# Reading a nanobody interface on BolA

A tyrosine sits midway along a helix of the gammaproteobacterial cell division protein BolA, offering its broad aromatic ring to a binding partner. BolA is the target here, and the binder is a 118-residue nanobody (VHH) modelled against that helix and the loop that follows it.

Target sequence: MMHNTKRIDLIRQKLQNALNPTLLEIADESYLHKGHIGAKSGAGHFALTITASQLNNLSKVAAHQLIYSALADMIPTEIHALKIKIQS

Starting binder: QVQLQESGGGLVQAGGSLRLSCTTSGFTSSLAFVSWFRQAPGEEREFVGRIILRDGRTRYADSVKGRFTISRDNAKNTFYLQMNSLKTEDTAVYYCAAMDILAEKTYWGQGTQVTVSS

Co-folded model of the target and the binder:
Amino acid sequence: MMHNTKRIDLIRQKLQNALNPTLLEIADESYLHKGHIGAKSGAGHFALTITASQLNNLSKVAAHQLIYSALADMIPTEIHALKIKIQS
Amino acid sequence: QVQLQESGGGLVQAGGSLRLSCTTSGFTSSLAFVSWFRQAPGEEREFVGRIILRDGRTRYADSVKGRFTISRDNAKNTFYLQMNSLKTEDTAVYYCAAMDILAEKTYWGQGTQVTVSS
């Protein structure tokens, strides 16, 4: 399991290659879910804010399919939870 | 919510073939992809292959490429793992896993045992 900084870099690379976004913000939110003893190290909770022309005029499901498909090699082993905000 | 049930595991001799099924119940139009993993005793769970539901593309681990094939039957809500040219090192519990877009999480089946004897 890779460290969160390396995971963020890889998420960025995969989304840039797949969608060529004009806005891409990636945050590690694992810290925000520490209601218990703490998630295992690198729990893989990430939040995305993304703008990309390929996502315009798609239904929510279709847009999310493109994003999840681009990250499929990292799910579920490196990305356990993913929160997506598509910004037009 | 999606529920997954693997079936088709069993004992097979090396060189043989076996087809596993992963039957999904519930709403499947929100799935992004379905993956197969396997886990041998004392080892970490290992990626086997994946099918992307939007376009049908598949990807396989190098250790099984050319021997295993994933397919789907939408009418039966079932995904298959066709395993050919089986080797003793393919012995493991096999799991299917589905990424559900609306639930924003991966669902897992309970696993089916495959044992390949020499």
């Amino acid at each position: 399991m890779m460290h969160n900084t390396k995971r963020i870099d890889l998420i960025r690379q995969k989304l840039q290659n797949a969608l060529n976004p004009t806005l891409l913000e990636i945050a590690d939110e694992s810290y925000l879910h520490k209601g218990h003893i703490g998630a295992k190290s690198g729990a893989g909770h990430f939040a995305l804010t993304i703008t990309a022309s390929q996502l315009n005029n798609l239904s929510k499901v279709a847009a999310h399919q493109l994003i999840y498909s681009a990250l499929a090699d990292m799910i579920p082993t490196e990305i356990h939870a993913l929160k997506i905000k598509i910004q037009s | 919510q999606v529920q997954l049930q693997e079936s088709g595991g069993g004992l097979v001799q090396a060189g043989g073939s076996l087809r596993l099924s992963c039957t999904t119940s519930g709403f499947t139009s929100s799935l992004a992809f379905v993956s197969w993993f396997r886990q041998a005793p004392g080892e970490e769970r290992e990626f086997v292959g994946r099918i992307i539901l939007r376009d049908g593309r598949t990807r396989y681990a190098d250790s099984v490429k050319g021997r295993f094939t994933i397919s789907r039957d939408n009418a039966k809500n079932t995904f298959y793992l066709q395993m050919n040219s089986l080797k003793t090192e393919d012995t493991a519990v096999y799991y299917c896993a589905a990424m559900d877009i609306l639930a924003e999480k991966t669902y897992w089946g309970q696993g089916t045992q495959v044992t390949v004897s020499s």

Nothing here is measured in a lab: structures and outcomes alike are computed predictions. Residues are numbered sequentially along each chain, not by an antibody scheme.

The tyrosine is target Y68. In the starting model, the binder's variable loops meet it with F33 from CDR1 and with M99 and I101 from CDR3. CDR2 runs along target L66, S69, A72 and D73, while framework residues F37 and W108 rest against target P76. Each variant is compared with the parent, meaning the best design so far, and an edit is carried forward only if it improves on that design.

## The CDR2 and CDR1 flanks

R54K, in CDR2, is predicted to leave the binder about as potent at binding BolA as the parent. The arginine lies against target L66. Lysine keeps that contact and also reaches target Q65, which gains a hydrogen bond with the backbone of binder A32. Both side chains carry a positive charge on a long hydrocarbon stem, so either can plausibly cover a leucine. The added contacts bring no clear benefit, and R54 stays.

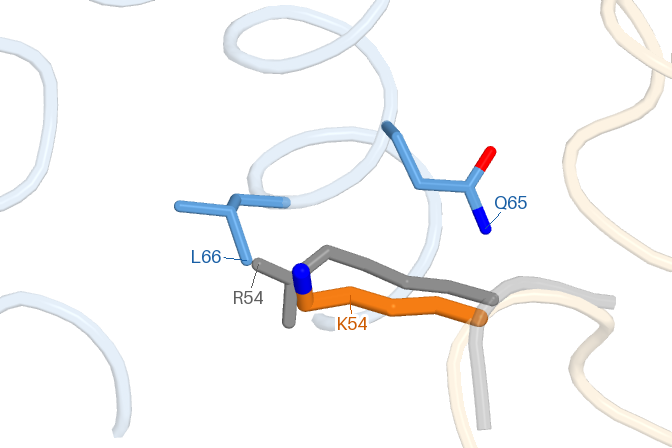
R54K beside target Q65 and L66, with the old side chain in gray, the new one in orange and target residues in blue. Throughout, dashed lines are the polar contacts of just the one model drawn; the text goes by what most predictions agree on, which may be fewer bonds.

The binder bearing S29R, in CDR1, is expected to stick to the target about as well as the parent. Serine only grazes target V61 and Q65, and arginine finds no lasting partner. The longer side chain probably points into solvent, where its charge matters little. The edit is not kept.

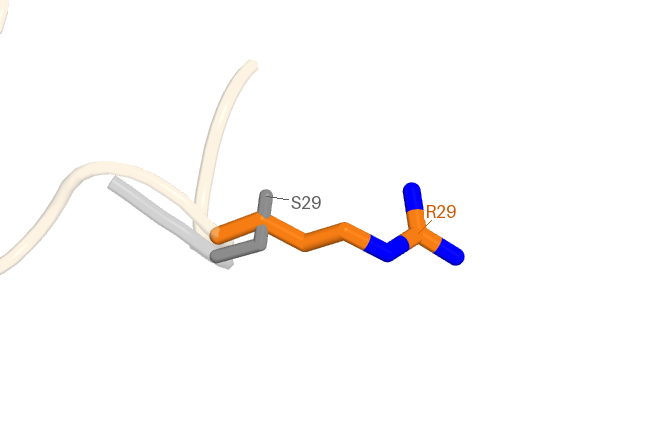
S29R in close-up, with no target residue near enough to be drawn.

## CDR3 against the helix

Predicted engagement of the target falls sharply in the I101Q variant. In the parent, this CDR3 isoleucine nestles against target H64, Q65 and Y68. With glutamine, the binder cannot be placed reliably, so there are no new contacts to interpret. A likely cause is that a flexible, polar amide is a poor substitute for a compact hydrocarbon between the histidine and tyrosine rings. I101 stays.

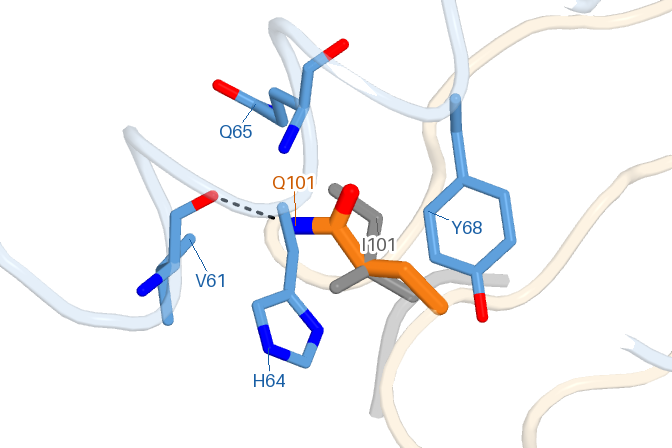
I101Q among target V61, H64, Q65 and Y68.

The complex with the M99K variant, also edited in CDR3, is predicted to hold together far less tightly than the parent's. Methionine lies against target Y68, a typical pairing of a sulfur-containing side chain with an aromatic ring. The lysine variant yields no trustworthy arrangement of the complex. Lysine is similarly slender, so the cost may come from burying its charge, which would mean giving up water. The edit is dropped.

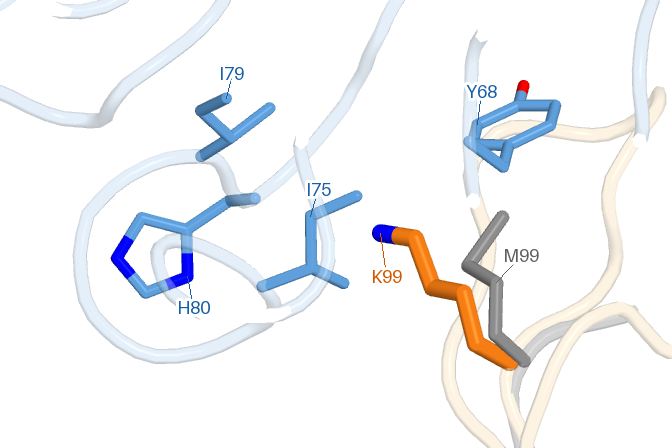
M99K laid onto the parent's pose, with target Y68, I75, I79 and H80.

I101N is predicted to make the binder less potent at binding than the parent. Asparagine still meets target H64 and Y68 but loses the isoleucine's contact with Q65. A backbone hydrogen bond to H64 appears, and binder L102 settles against target K60. These additions apparently cannot replace a well-fitted nonpolar side chain. The penalty is smaller than with glutamine, but neither amide is kept.

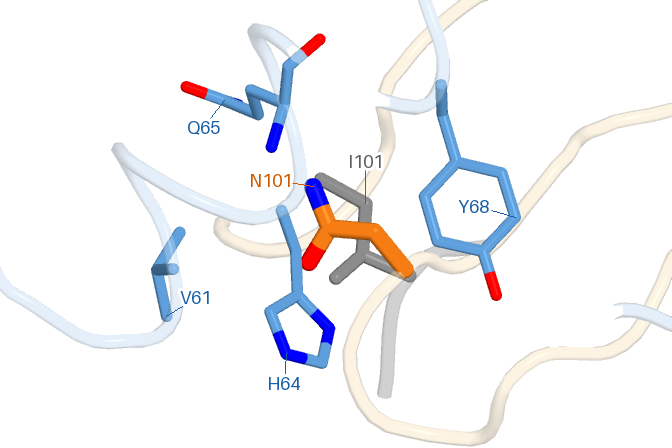
I101N among target V61, H64, Q65 and Y68.

## CDR3 beside the target's strand and loop

With E104R, further along CDR3, the binder is predicted to stick better than the parent. Glutamate only brushes target Y68 and L82. Arginine also comes near target H80 and K83, but its contacts are just as faint. Reversing the charge might alter longer-range electrostatics or the loop's shape, although the contacts do not explain the gain. This variant becomes the parent.

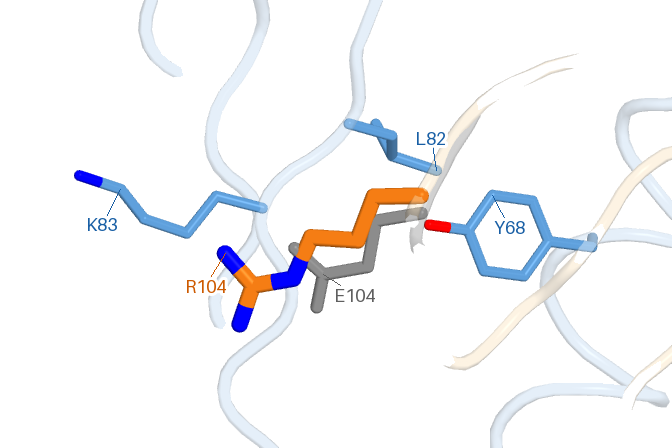
E104R near target Y68, L82 and K83.

Modelled engagement strengthens with T106L, near the end of CDR3. In the current parent, threonine merely skims target I75 and P76. Leucine rests against P76, and binder I101 picks up a contact with target V61. The proline ring offers a nonpolar surface, which a longer, more hydrophobic side chain probably covers better. L106 joins R104 in the new parent.

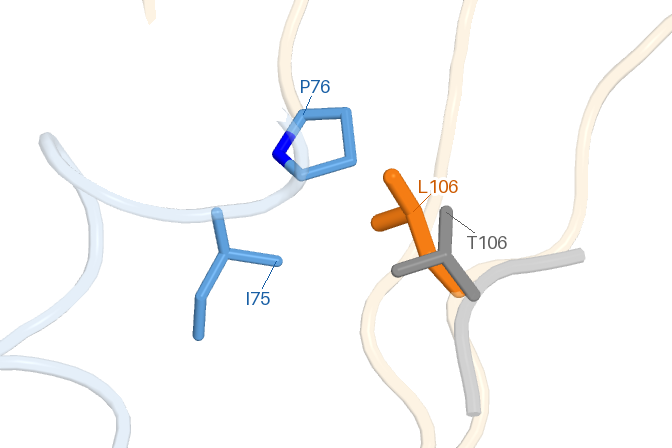
T106L beside target I75 and P76.

## Polar contacts at target Q65 and D73

The S29L variant is computed to bind about as tightly as the parent. Binder S29 now makes a backbone hydrogen bond to target Q65, and leucine preserves it. A bond made through the main chain can survive a change of side chain, which may explain the tolerance. Binder F37 also regains its starting contact with target P76, without a clear benefit. The parent is unchanged.

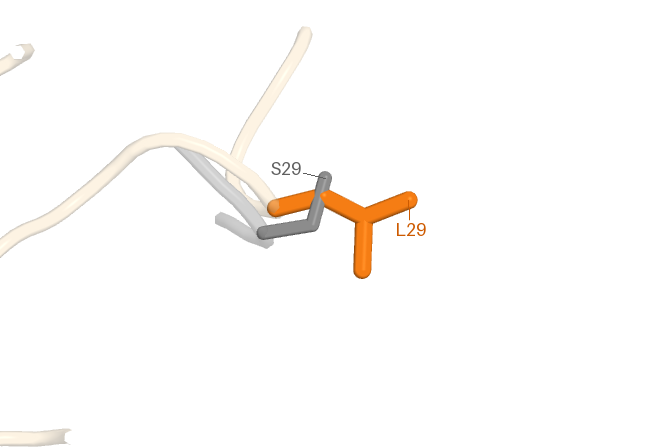
S29L in close-up, with no target residue within drawing distance.

R59N, in CDR2, leaves predicted binding potency roughly where it is in the parent. Arginine lies against target D73 and forms a salt bridge with it, whereas asparagine has no persistent contact with the target. Exposed salt bridges often contribute little because water competes for both charges. Binder R50, which pairs with D73 in the starting model, may also make this one dispensable. R59 stays.

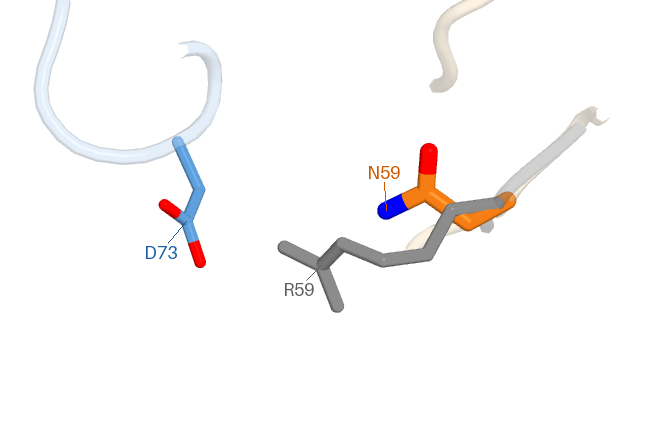
R59N beside target D73.

The binder carrying S29G should, by prediction, stick about as well as the parent. The backbone hydrogen bond to target Q65 gives way to glancing contacts with target V61 and Q65. Since arginine, leucine and glycine all fare much like serine, neither the side chain nor the hydrogen bond at this position seems to matter much. Serine is retained.

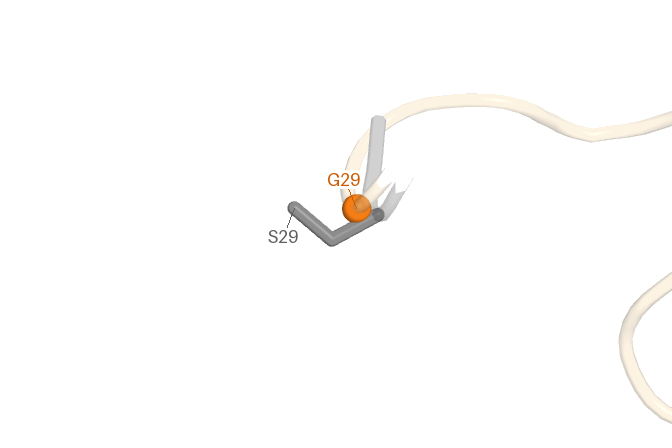
S29G in close-up, with no target residue close enough to show.

## The helix face around target L66 and Y68

Computed engagement drops steeply in the M99W variant. Tryptophan touches target Y68 and I75, just as methionine does in this parent. Elsewhere, however, binder S29 loses its hydrogen bond to target Q65, and binder I101 loses contact with target V61. The bulky ring may nudge the binder out of position, making those losses symptoms of a poor fit. Together with M99K, this suggests a site that needs a side chain both slim and uncharged. M99 stays.

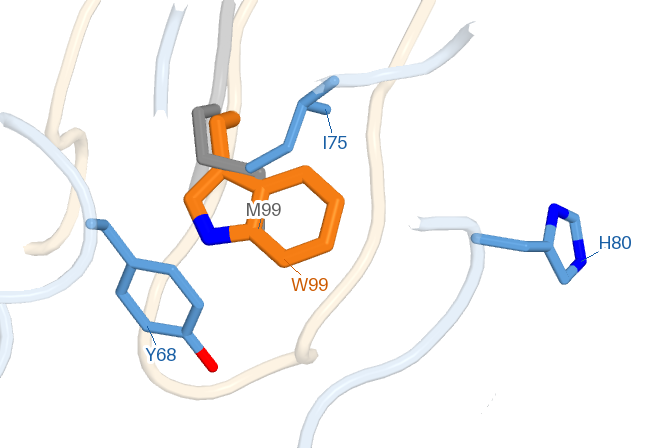
M99W with target Y68, I75 and H80.

The complex with the R54I variant is predicted to be about as tight as the parent's. Isoleucine leans on target L66, as arginine does. Arginine, lysine and isoleucine can all present hydrocarbon to that leucine, so the positive charge appears unnecessary here. The edit is not carried forward.

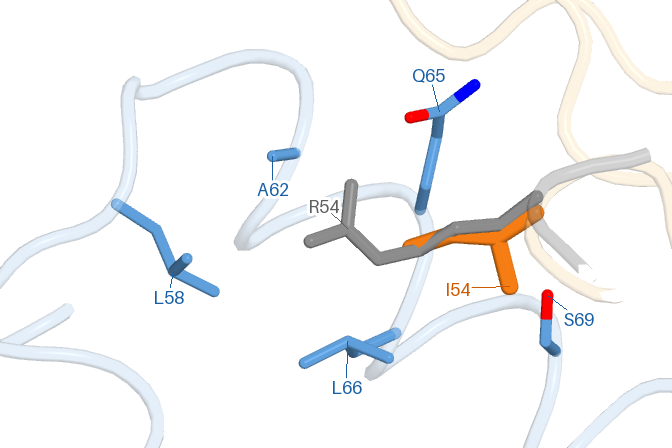
R54I with target L58, A62, Q65, L66 and S69.

I101V is predicted to render the binder more potent at binding than the parent. Isoleucine here touches target V61, H64 and Y68, while valine touches H64, Q65 and Y68. Binder L102 takes over the contact with V61, and binder F37 meets target P76. Valine is one carbon smaller but keeps the branch at the beta carbon, next to the backbone. It may therefore preserve the local fit while letting its neighbours settle more comfortably. This variant becomes the parent.

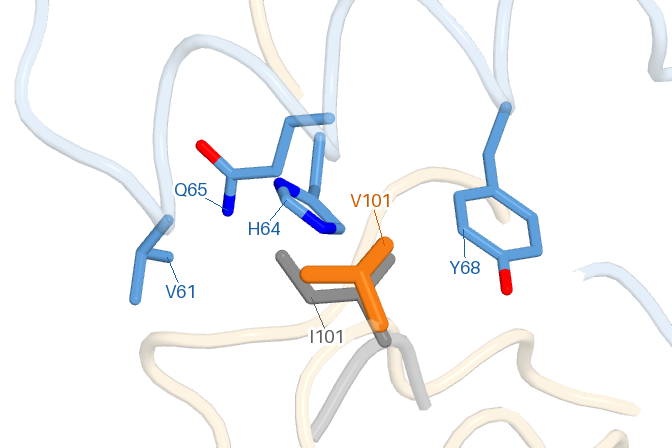
I101V among target V61, H64, Q65 and Y68.

## CDR3 and CDR1 around target H64 and Q65

The binder bearing R104E, which restores the starting glutamate, is expected to stick about as well as the parent. Arginine lightly touches target Y68, L82 and K83, and glutamate is similarly loose against H64, Y68 and L82. The earlier advantage of arginine is thus not evident once L106 and V101 are present, a reminder that an edit's effect can depend on the surrounding sequence. With no gain from reverting, R104 stays.

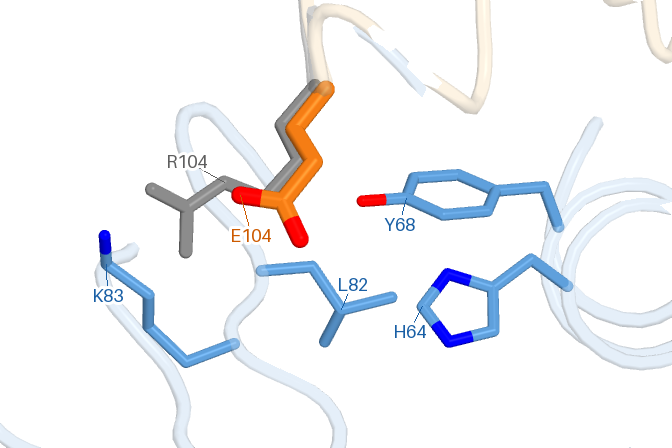
R104E near target H64, Y68, L82 and K83.

Predicted engagement holds steady with L31I, in CDR1. Both residues make a backbone hydrogen bond to target Q65. Moving the side chain's branch point leaves that bond intact, which probably accounts for the similar result. The parent keeps L31.

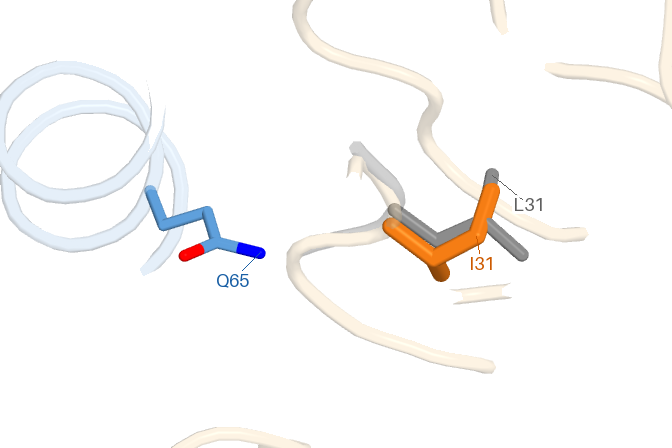
L31I beside target Q65.

The V101L variant is modelled as binding far less tightly than the parent. Leucine meets target H64, Q65 and Y68, as valine does, but the surrounding interface loosens. Target Q65 loses both its hydrogen bond with binder S29 and its contact with binder A32, and binder L102 leaves target V61. Leucine has the same atoms as isoleucine, so shape is a likelier cause than size alone: branching further from the backbone may prop the loop away from the helix. V101 stays.

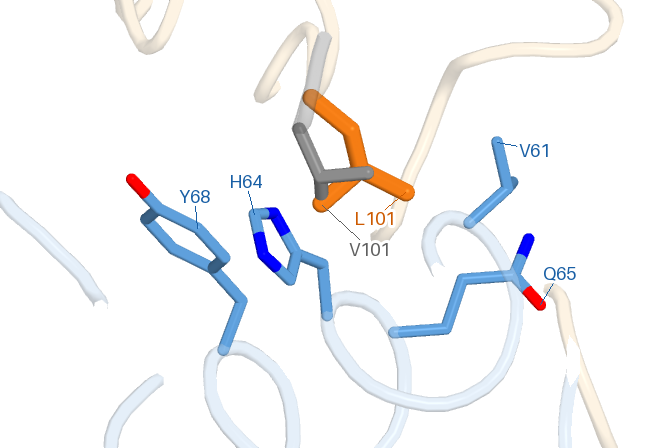
V101L among target V61, H64, Q65 and Y68.

## The interface as a whole

The best design overall carries I101V, E104R and T106L. It is predicted to bind far better than the starting binder, and its interface is modelled with confidence.

Final binder: QVQLQESGGGLVQAGGSLRLSCTTSGFTSSLAFVSWFRQAPGEEREFVGRIILRDGRTRYADSVKGRFTISRDNAKNTFYLQMNSLKTEDTAVYYCAAMDVLARKLYWGQGTQVTVSS

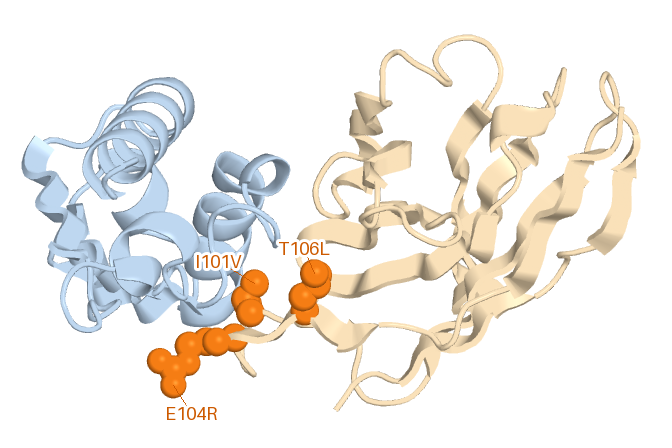
The whole final complex, with the target in pale blue, the binder in pale orange and the side chains that differ from the start as orange spheres.

The predictions favor a binder that meets target Y68 and its neighbours with closely fitted nonpolar side chains. At binder position 101, that means a beta-branched residue, with valine ahead of isoleucine. At 99, it means slender, uncharged methionine, and at 106, leucine is preferred to threonine for covering target P76. Arginine at 104 helps in one background and makes little difference in another, so it is a less certain preference.

Binder positions 29, 31, 54 and 59 tolerate the edits tried, even when a hydrogen bond or salt bridge disappears. Binder A32, F33, F37, R50, I52 and L102 also contact the target in the final model, but no variant tests their importance. For predicted affinity, the choices to avoid lie in CDR3 against the helix: charged lysine or bulky tryptophan at 99, and a polar amide or the differently branched leucine at 101.